# A nanobody interface on a cupin barrel

A tryptophan lies on one β-strand of the site considered here, with other aromatic residues nearby and an arginine a few places along the chain. The target is a Cupin 2 conserved barrel domain-containing protein from Aureobasidium, possibly a single domain of it, and the binder is a nanobody. All structures are models, and every statement about binding rests on a prediction rather than a measurement.

Target sequence: MAPKSRKEAEAEVRGWGFSHVFTWTDRPNAHYPPHTHAGVTTHLVLKGSLTLTYPDDPDPRKEQCHVGDRFDVDANKCHEVWIGPEGCTYVIGE

Starting nanobody: DVQLVESGGGLVQPGGSLRLSCAYSGSISSIQYVDWYRQAPGKERELVAGISVAGYSYADSTNYADSVKGRFTISRDSAKNTVYLQMNSLKPEDTAVYYCNAAKLIDLELYDYWGQGTQVTVSS

The two are predicted to dock like this:
Amino acid sequence: MAPKSRKEAEAEVRGWGFSHVFTWTDRPNAHYPPHTHAGVTTHLVLKGSLTLTYPDDPDPRKEQCHVGDRFDVDANKCHEVWIGPEGCTYVIGE
Amino acid sequence: DVQLVESGGGLVQPGGSLRLSCAYSGSISSIQYVDWYRQAPGKERELVAGISVAGYSYADSTNYADSVKGRFTISRDSAKNTVYLQMNSLKPEDTAVYYCNAAKLIDLELYDYWGQGTQVTVSS
């Protein structure tokens, strides 16, 4: 399974119906404390890994995402993210 | 490709203040981080402070070396493509050449661009 190029991945995310699409790289071990966004967002991991949790869920669990994984966050859904030790590159759609 | 110009260095007494500027230009789309490093004679280059240049719905994120927390502040003026390092309560151990670094995303990798550096000397 060869990783997608940035161009191919951004086109795929646009094909999912997101109008504002861009690629972002987080540095190793970056931490995003619990936060929300006003709209639905999608994320397609291209390199590295991250861990996601929904701290407001009744029994929150940590979910790991690796290359090829997609995760969507509902509008106004509180989430928290830890970037893996190799960093993480992902396409964001919103 | 990307050009970085540091300014604002100089000689200052202990306890004094300086403000460094890093102006970036050229092919600057996809720059994601702008950081200040420093290197004292005989020492390795070390990170001082960094700022993410936010790409979507959240504000710029900043980070600092422990040795400068509470004394140095990094900030950005996106209209001028400039990042600042406000340095307060300067100590002789802050003496170094200060370098601006920009990290630009090309395909899936961050690539670093460096300025030429500006000398900061803290001495009586």
């Amino acid at each position: 399974m060869a990783p997608k190029s940035r161009k191919e991945a951004e086109a795929e995310v646009r094909g999912w119906g997101f109008s504002h699409v861009f690629t972002w790289t987080d540095r190793p071990n970056a931490h995003y404390p619990p936060h929300t966004h006003a709209g639905v967002t999608t994320h397609l991991v291209l390199k590295g890994s991250l861990t996601l949790t929904y701290p407001d869920d009744p029994d929150p669990r940590k979910e790991q995402c690796h290359v090829g994984d997609r995760f969507d966050v509902d509008a106004n859904k509180c989430h928290e993210v830890w970037i893996g030790p190799e960093g993480c590159t992902y396409v964001i759609g919103e | 490709d990307v050009q970085l110009v540091e300014s604002g260095g100089g000689l200052v007494q202990p306890g004094g203040s300086l403000r460094l500027s890093c102006a970036y230009s050229g092919s600057i789309s996809s720059i994601q981080y702008v950081d200040w490093y420093r290197q004292a004679p005989g020492k390795e280059r070390e990170l001082v402070a960094g700022i993410s240049v936010a790409g979507y719905s959240y504000a710029d994120s900043t980070n600092y070396a422990d040795s400068v927390k509470g004394r140095f502040t990094i900030s950005r003026d996106s209209a001028k493509n400039t990042v600042y390092l406000q340095m307060n309560s300067l100590k002789p151990e802050d003496t170094a050449v200060y370098y601006c670094n920009a990290a630009k995303l090309i395909d899936l990798e961050l690539y670093d661009y460096w300025g030429q550096g500006t000398q900061v000397t803290v001495s009586s």

Residues are numbered sequentially along each chain, without an antibody numbering scheme. Every swap is made in the binder and judged against the current lead, initially the starting nanobody.

## R27 and the strand around W24

The first round makes D35K in CDR1, replacing an aspartate that forms a salt bridge with the target's R27. Predicted affinity is much lower. The lysine now holds a positive charge near that arginine, and the binder's Y33 no longer lies against it. Trading attraction for repulsion probably outweighs the contacts gained elsewhere.

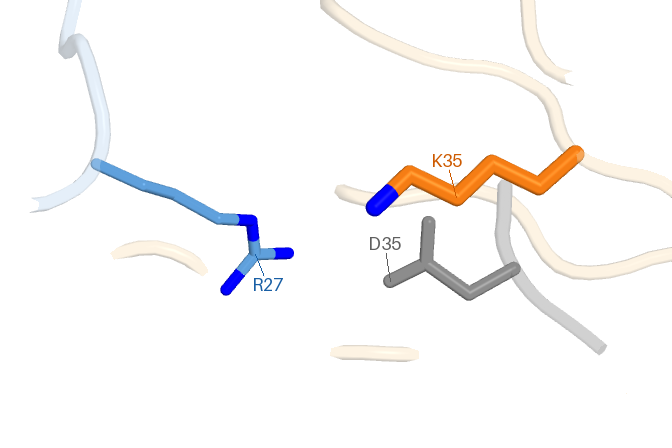
D35K beside the target's R27, with the old side chain in gray, the new one in orange and the target in blue. Each close-up shows one of several predicted models, with close polar atoms joined by dashes; some don't hold up in repeat predictions, and the text doesn't count them.

A103H enlarges a CDR3 alanine that only grazes the target's R27. Computed binding goes down. The histidine finds no stable partner, while the binder's Y33 loses its hydrogen bond to target T25 and its L108 comes away from target T89. The larger ring may unsettle the neighboring loops.

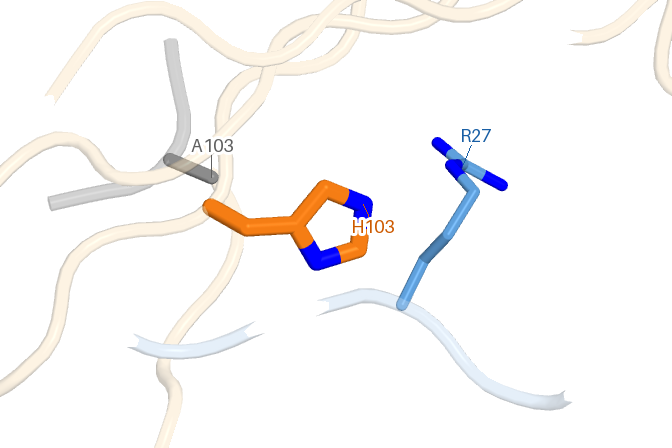
A103H near the target's R27.

In CDR1, Q32 rests on the target's W24 and hydrogen-bonds to the backbone of T25. With Q32G, predicted affinity falls sharply, and the complex cannot be modelled with confidence. Glycine removes both the packing surface and the amide, which suggests that this side chain helps locate the nanobody on the strand.

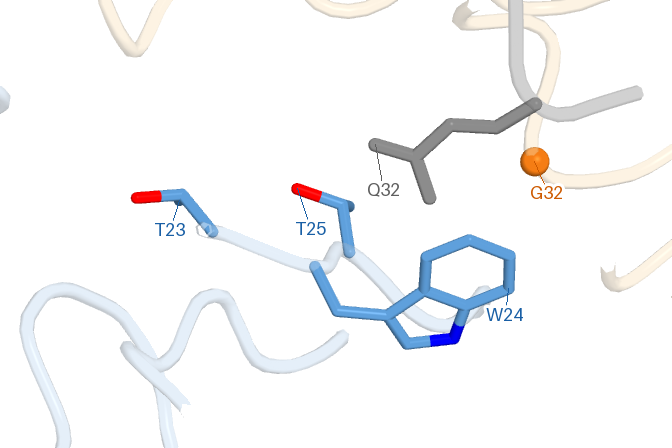
Q32G beside the target's T23, W24 and T25.

## From W24 across to K47

The next round, S52I/E109D, alters a CDR2 serine touching the target's W24 and a CDR3 glutamate paired with its K47. Predicted affinity is higher, and this design becomes the current lead. Both contacts persist, and the binder's D107 gains a backbone hydrogen bond with target R6. Isoleucine offers the tryptophan more nonpolar surface, while aspartate keeps the salt bridge with a shorter side chain, but their contributions cannot be separated here.

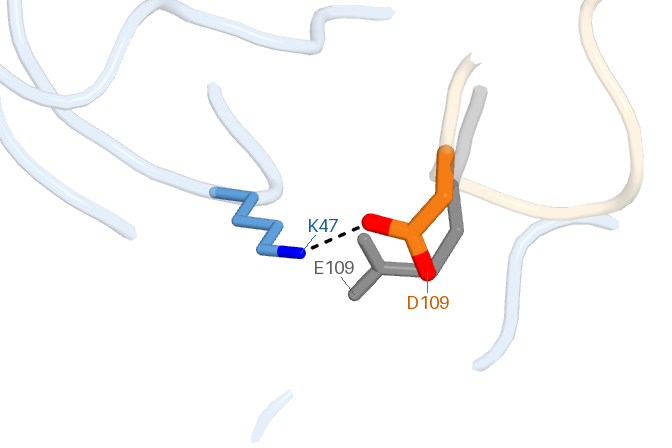
E109D and the target's K47.

Q32L/Y56K replaces the glutamine on the target's W24 and T25, along with a CDR2 tyrosine lying against target F22. Computed binding goes far down. No reliable arrangement of the two proteins emerges. Leucine cannot make the amide's hydrogen bond and lysine lacks an aromatic ring, so either swap could be responsible.

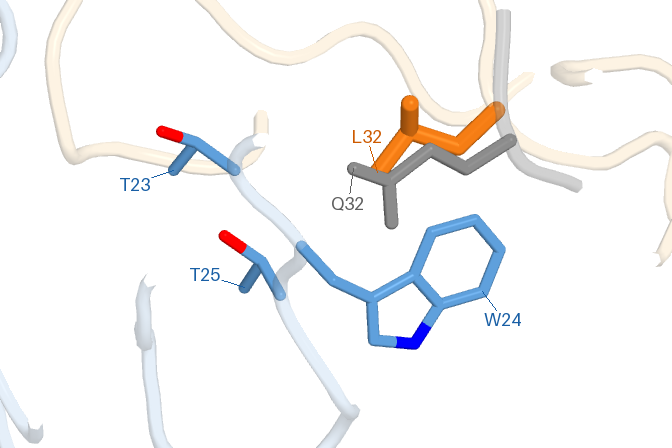
Q32L beside the target's T23, W24 and T25.

D109N/L110W changes adjacent CDR3 residues, the aspartate bridging to the target's K47 and a leucine resting on its T25. The result is a much lower predicted affinity. The binder's placement becomes uncertain, so new contacts cannot be read. Neutralizing the acid and crowding the strand with a tryptophan are both plausible causes.

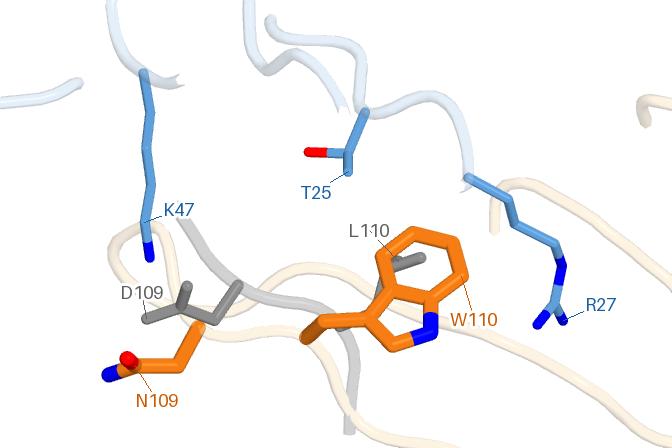
L110W and D109N with the target's T25, R27 and K47.

Q32W/L108S pairs another replacement of the glutamine on target W24 with a change to L108, which sits against the target's L46 and T89 and makes a backbone hydrogen bond with the latter. Computed binding drops steeply, without a dependable model of the complex. Tryptophan may fit the amide's place poorly, and serine gives up hydrophobic surface. The round does not apportion the loss.

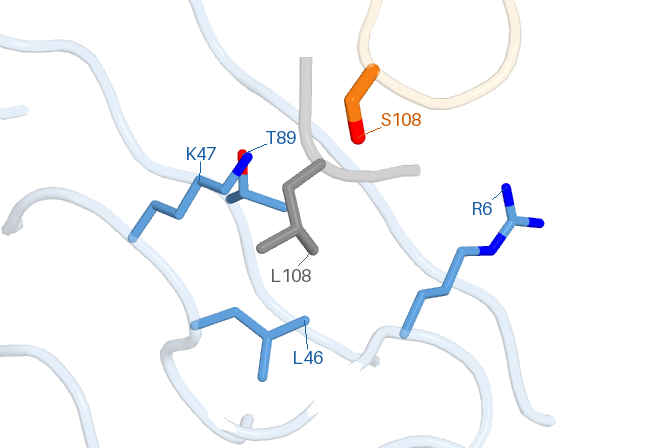
L108S among the target's R6, L46, K47 and T89.

L108I/D109E exchanges that same leucine for its isomer and lengthens the acid paired with the target's K47. Predicted affinity is essentially unchanged, so the current lead stays. Isoleucine retains the packing and backbone bond at target T89 but leans on K47 in place of L46, and glutamate keeps the salt bridge. This segment seems to tolerate changes of shape that preserve a hydrophobic residue followed by an acid.

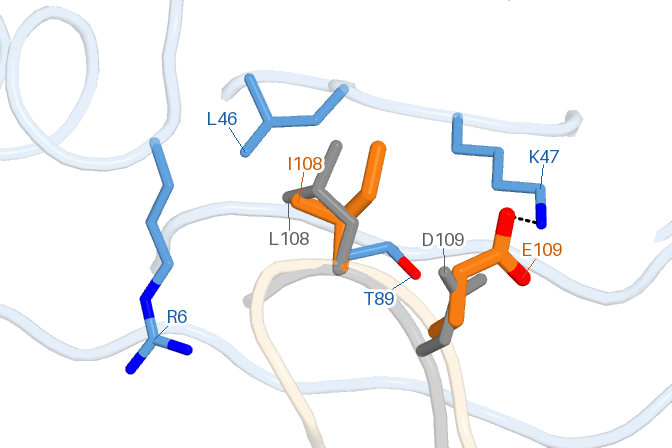
L108I and D109E with the target's R6, L46, K47 and T89.

## The flanks at E94 and R6

Y33H/S57H introduces histidines at two positions. The binder's Y33 lies against the target's W24 and R27 and hydrogen-bonds to the T25 backbone, whereas S57 merely brushes target H37 and E94. Computed binding goes down. The new H57 reaches the target's G39 and E94, but H33 keeps only the W24 contact, and the salt bridge from binder D35 to R27 disappears. The gains near E94 apparently fail to repay the losses around T25 and R27.

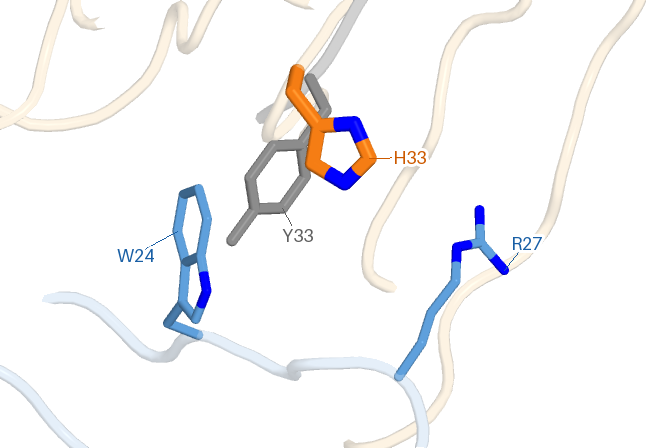
Y33H beside the target's W24 and R27, with the old binder superimposed on the new pose.

In Y58F/D107T, a CDR2 tyrosine touching the target's Y32 loses its hydroxyl, and the aspartate with a backbone bond to target R6 becomes threonine. Predicted affinity is lower. The phenylalanine packs broadly, against the target's F22, W24, Y32 and I92, while the threonine hardly reaches R6. Wider packing therefore does not guarantee a gain. The missing hydroxyl or the weakened R6 contact could explain the decline.

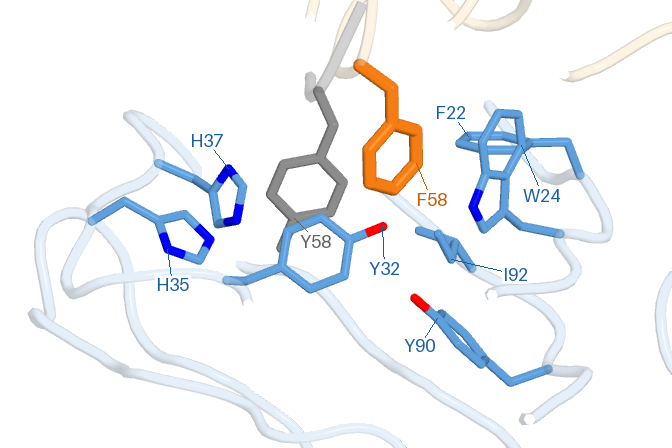
Y58F among the target's F22, W24, Y32, H35, H37, Y90 and I92.

D107P changes only the aspartate bonded to the target's R6. Computed binding goes down by a wide margin. Proline makes just glancing contact with target R6 and T89, and the binder's L108 loses its packing on T89. Like threonine, proline removes a negative charge near the arginine. It also restricts the backbone, which may distort this part of CDR3.

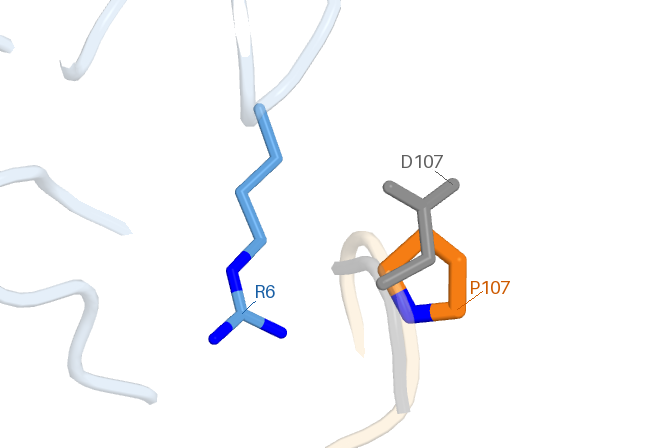
D107P near the target's R6.

G55E adds an acidic side chain at a CDR2 position with no persistent target contact. Predicted affinity is higher, and the swap is carried forward. The glutamate has no steady partner either, but the neighboring Y56 now packs against the target's Y32 and hydrogen-bonds to both that residue and Y90. Meanwhile, binder Y58 leaves target Y32, and binder D107 loses its bond with R6. The benefit is probably indirect, with the replacement of a flexible glycine favoring a loop shape that seats Y56 better.

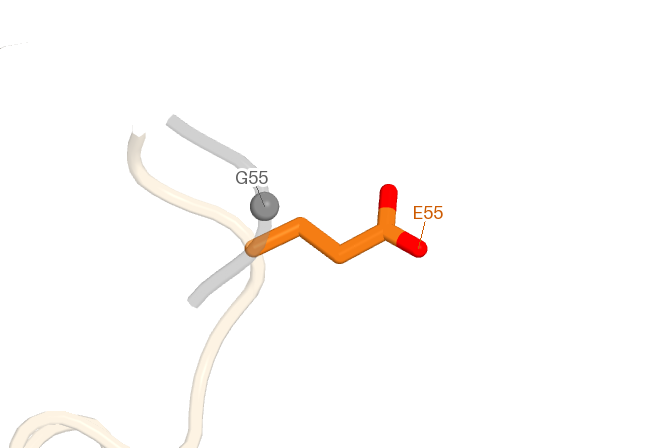
G55E, with no target residue close enough to be drawn.

I28T/L108V combines a swap at a CDR1 residue that makes no lasting target contact with a shortening of the leucine against target R6, L46 and T89. Computed binding goes up, and both swaps enter the current lead. T28 likewise stays clear of the target. Valine preserves the leucine's contacts, including the backbone bond, and binder D109 now also packs against target K47. A smaller hydrophobe may let CDR3 settle more closely, although an indirect effect of T28 cannot be excluded.

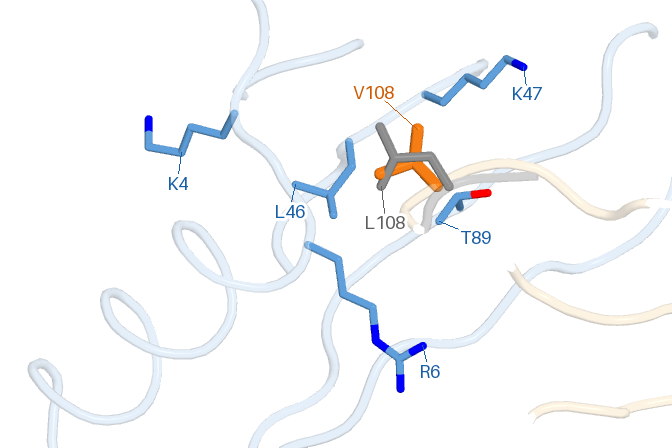
L108V among the target's K4, R6, L46, K47 and T89.

## The aromatic face and R27

Y33R/D35S replaces the tyrosine spanning the target's W24, T25 and R27, together with the aspartate paired to R27. Predicted affinity is far lower. Neither new residue holds a stable contact, although the binder's D112 picks up a salt bridge to the arginine. That substitute evidently falls short, perhaps because the ring and its hydrogen bond are gone and a positive charge has been added near R27.

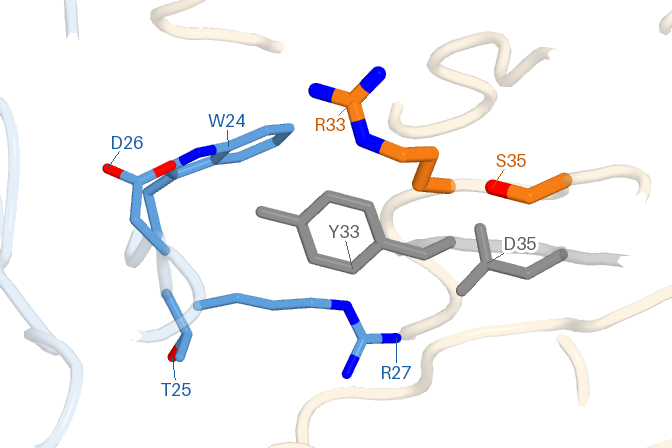
Y33R and D35S with the target's W24, T25, D26 and R27.

I52H/Y58L alters the isoleucine on the target's W24 and a tyrosine that, in the current lead, touches target H37 and hydrogen-bonds to E94. Computed binding goes down markedly. Histidine still meets W24, but leucine scarcely reaches H37 or E94, and the binder's Y56 loses its hold on target W24 and Y32. The pair seems to disturb the seating of CDR2 as a whole, and neither swap can be singled out.

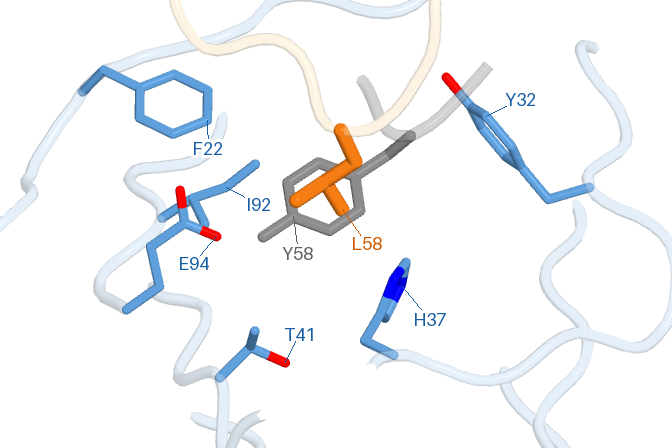
Y58L near the target's F22, Y32, H37, T41, I92 and E94.

Q32Y puts an aromatic ring in place of the binder glutamine that contacts the target's W24 and T25 backbone. Predicted affinity is much lower, and the model yields no trustworthy pose. Glycine and tyrosine each fare badly alone here, as do leucine and tryptophan in pairs. The position appears to need glutamine's particular combination of reach, slender shape and hydrogen bonding.

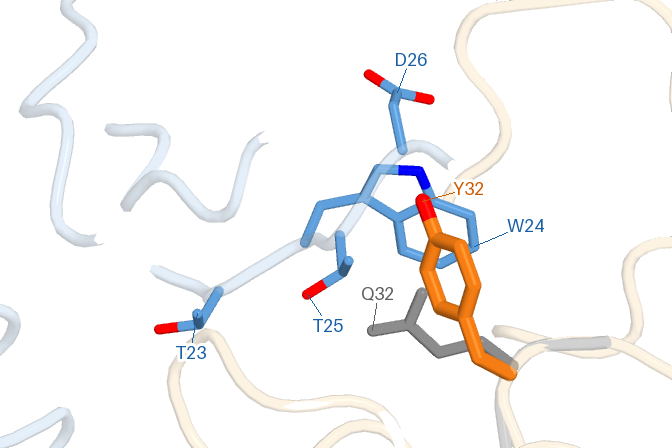
Q32Y by the target's T23, W24, T25 and D26, with the variant superimposed on the earlier design's pose.

Y56S shortens the tyrosine that packs among the target's F22, W24 and Y32 and hydrogen-bonds to its Y32 and Y90. Computed binding falls heavily. Serine only skims F22 and W24, while the binder's Y58 and A59 lose their packing on target H37 and Y32, respectively. The large ring probably both fills this aromatic patch and holds the rest of the loop against it.

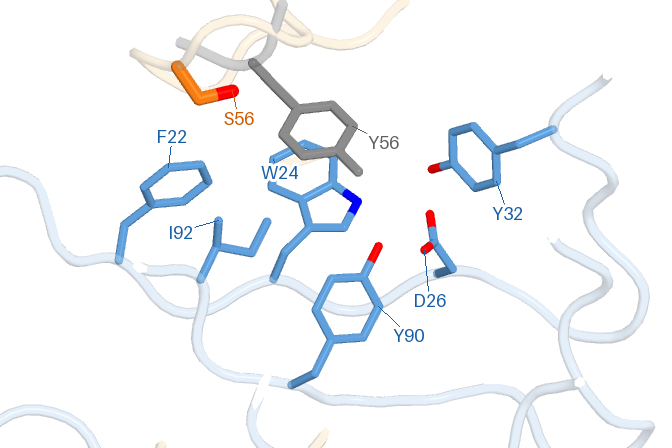
Y56S among the target's F22, W24, D26, Y32, Y90 and I92.

## The assembled interface

The best design overall carries I28T/S52I/G55E/L108V/E109D. Its predicted affinity is far higher than that of the starting nanobody, and its interface is modelled with confidence.

Final nanobody: DVQLVESGGGLVQPGGSLRLSCAYSGSTSSIQYVDWYRQAPGKERELVAGIIVAEYSYADSTNYADSVKGRFTISRDSAKNTVYLQMNSLKPEDTAVYYCNAAKLIDVDLYDYWGQGTQVTVSS

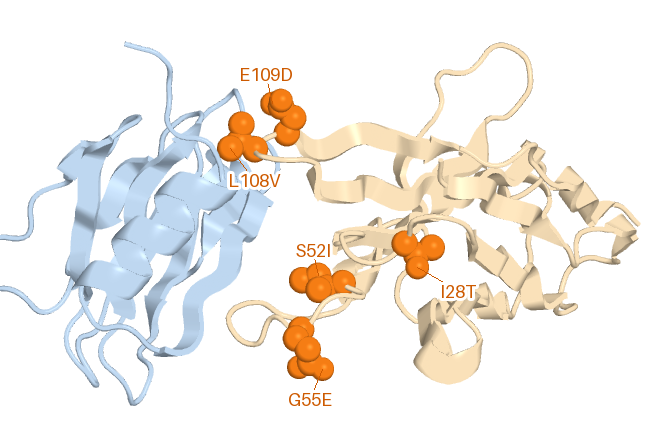
The whole final complex, with the target in pale blue, the binder in pale orange and side chains that differ from the start as orange spheres.

The predictions favor a binder that surrounds the target's W24 and hydrogen-bonds to the adjacent T25 backbone. In CDR1, this means glutamine at 32 and tyrosine at 33, with aspartate at 35 to meet target R27. In CDR2, it means tyrosine at 56 for the target's aromatic patch, supported by isoleucine at 52 and a tyrosine at 58 reaching toward target H37 and E94. Glutamate is preferred to glycine at 55, despite making no steady contact.

In CDR3, the models favor aspartate at 107 near the target's R6, a compact aliphatic residue at 108 against its L46 and T89, and either acid at 109 for its K47. The binder's L105 and L110 remain against target T23 and T25. The predictions argue against replacing Q32, placing a positive charge opposite target R27, shrinking Y56, putting histidine at 103 or introducing proline at 107. Preferences at 33, 52, 58 and 108 to 110 are less certain, because those positions change only in paired swaps.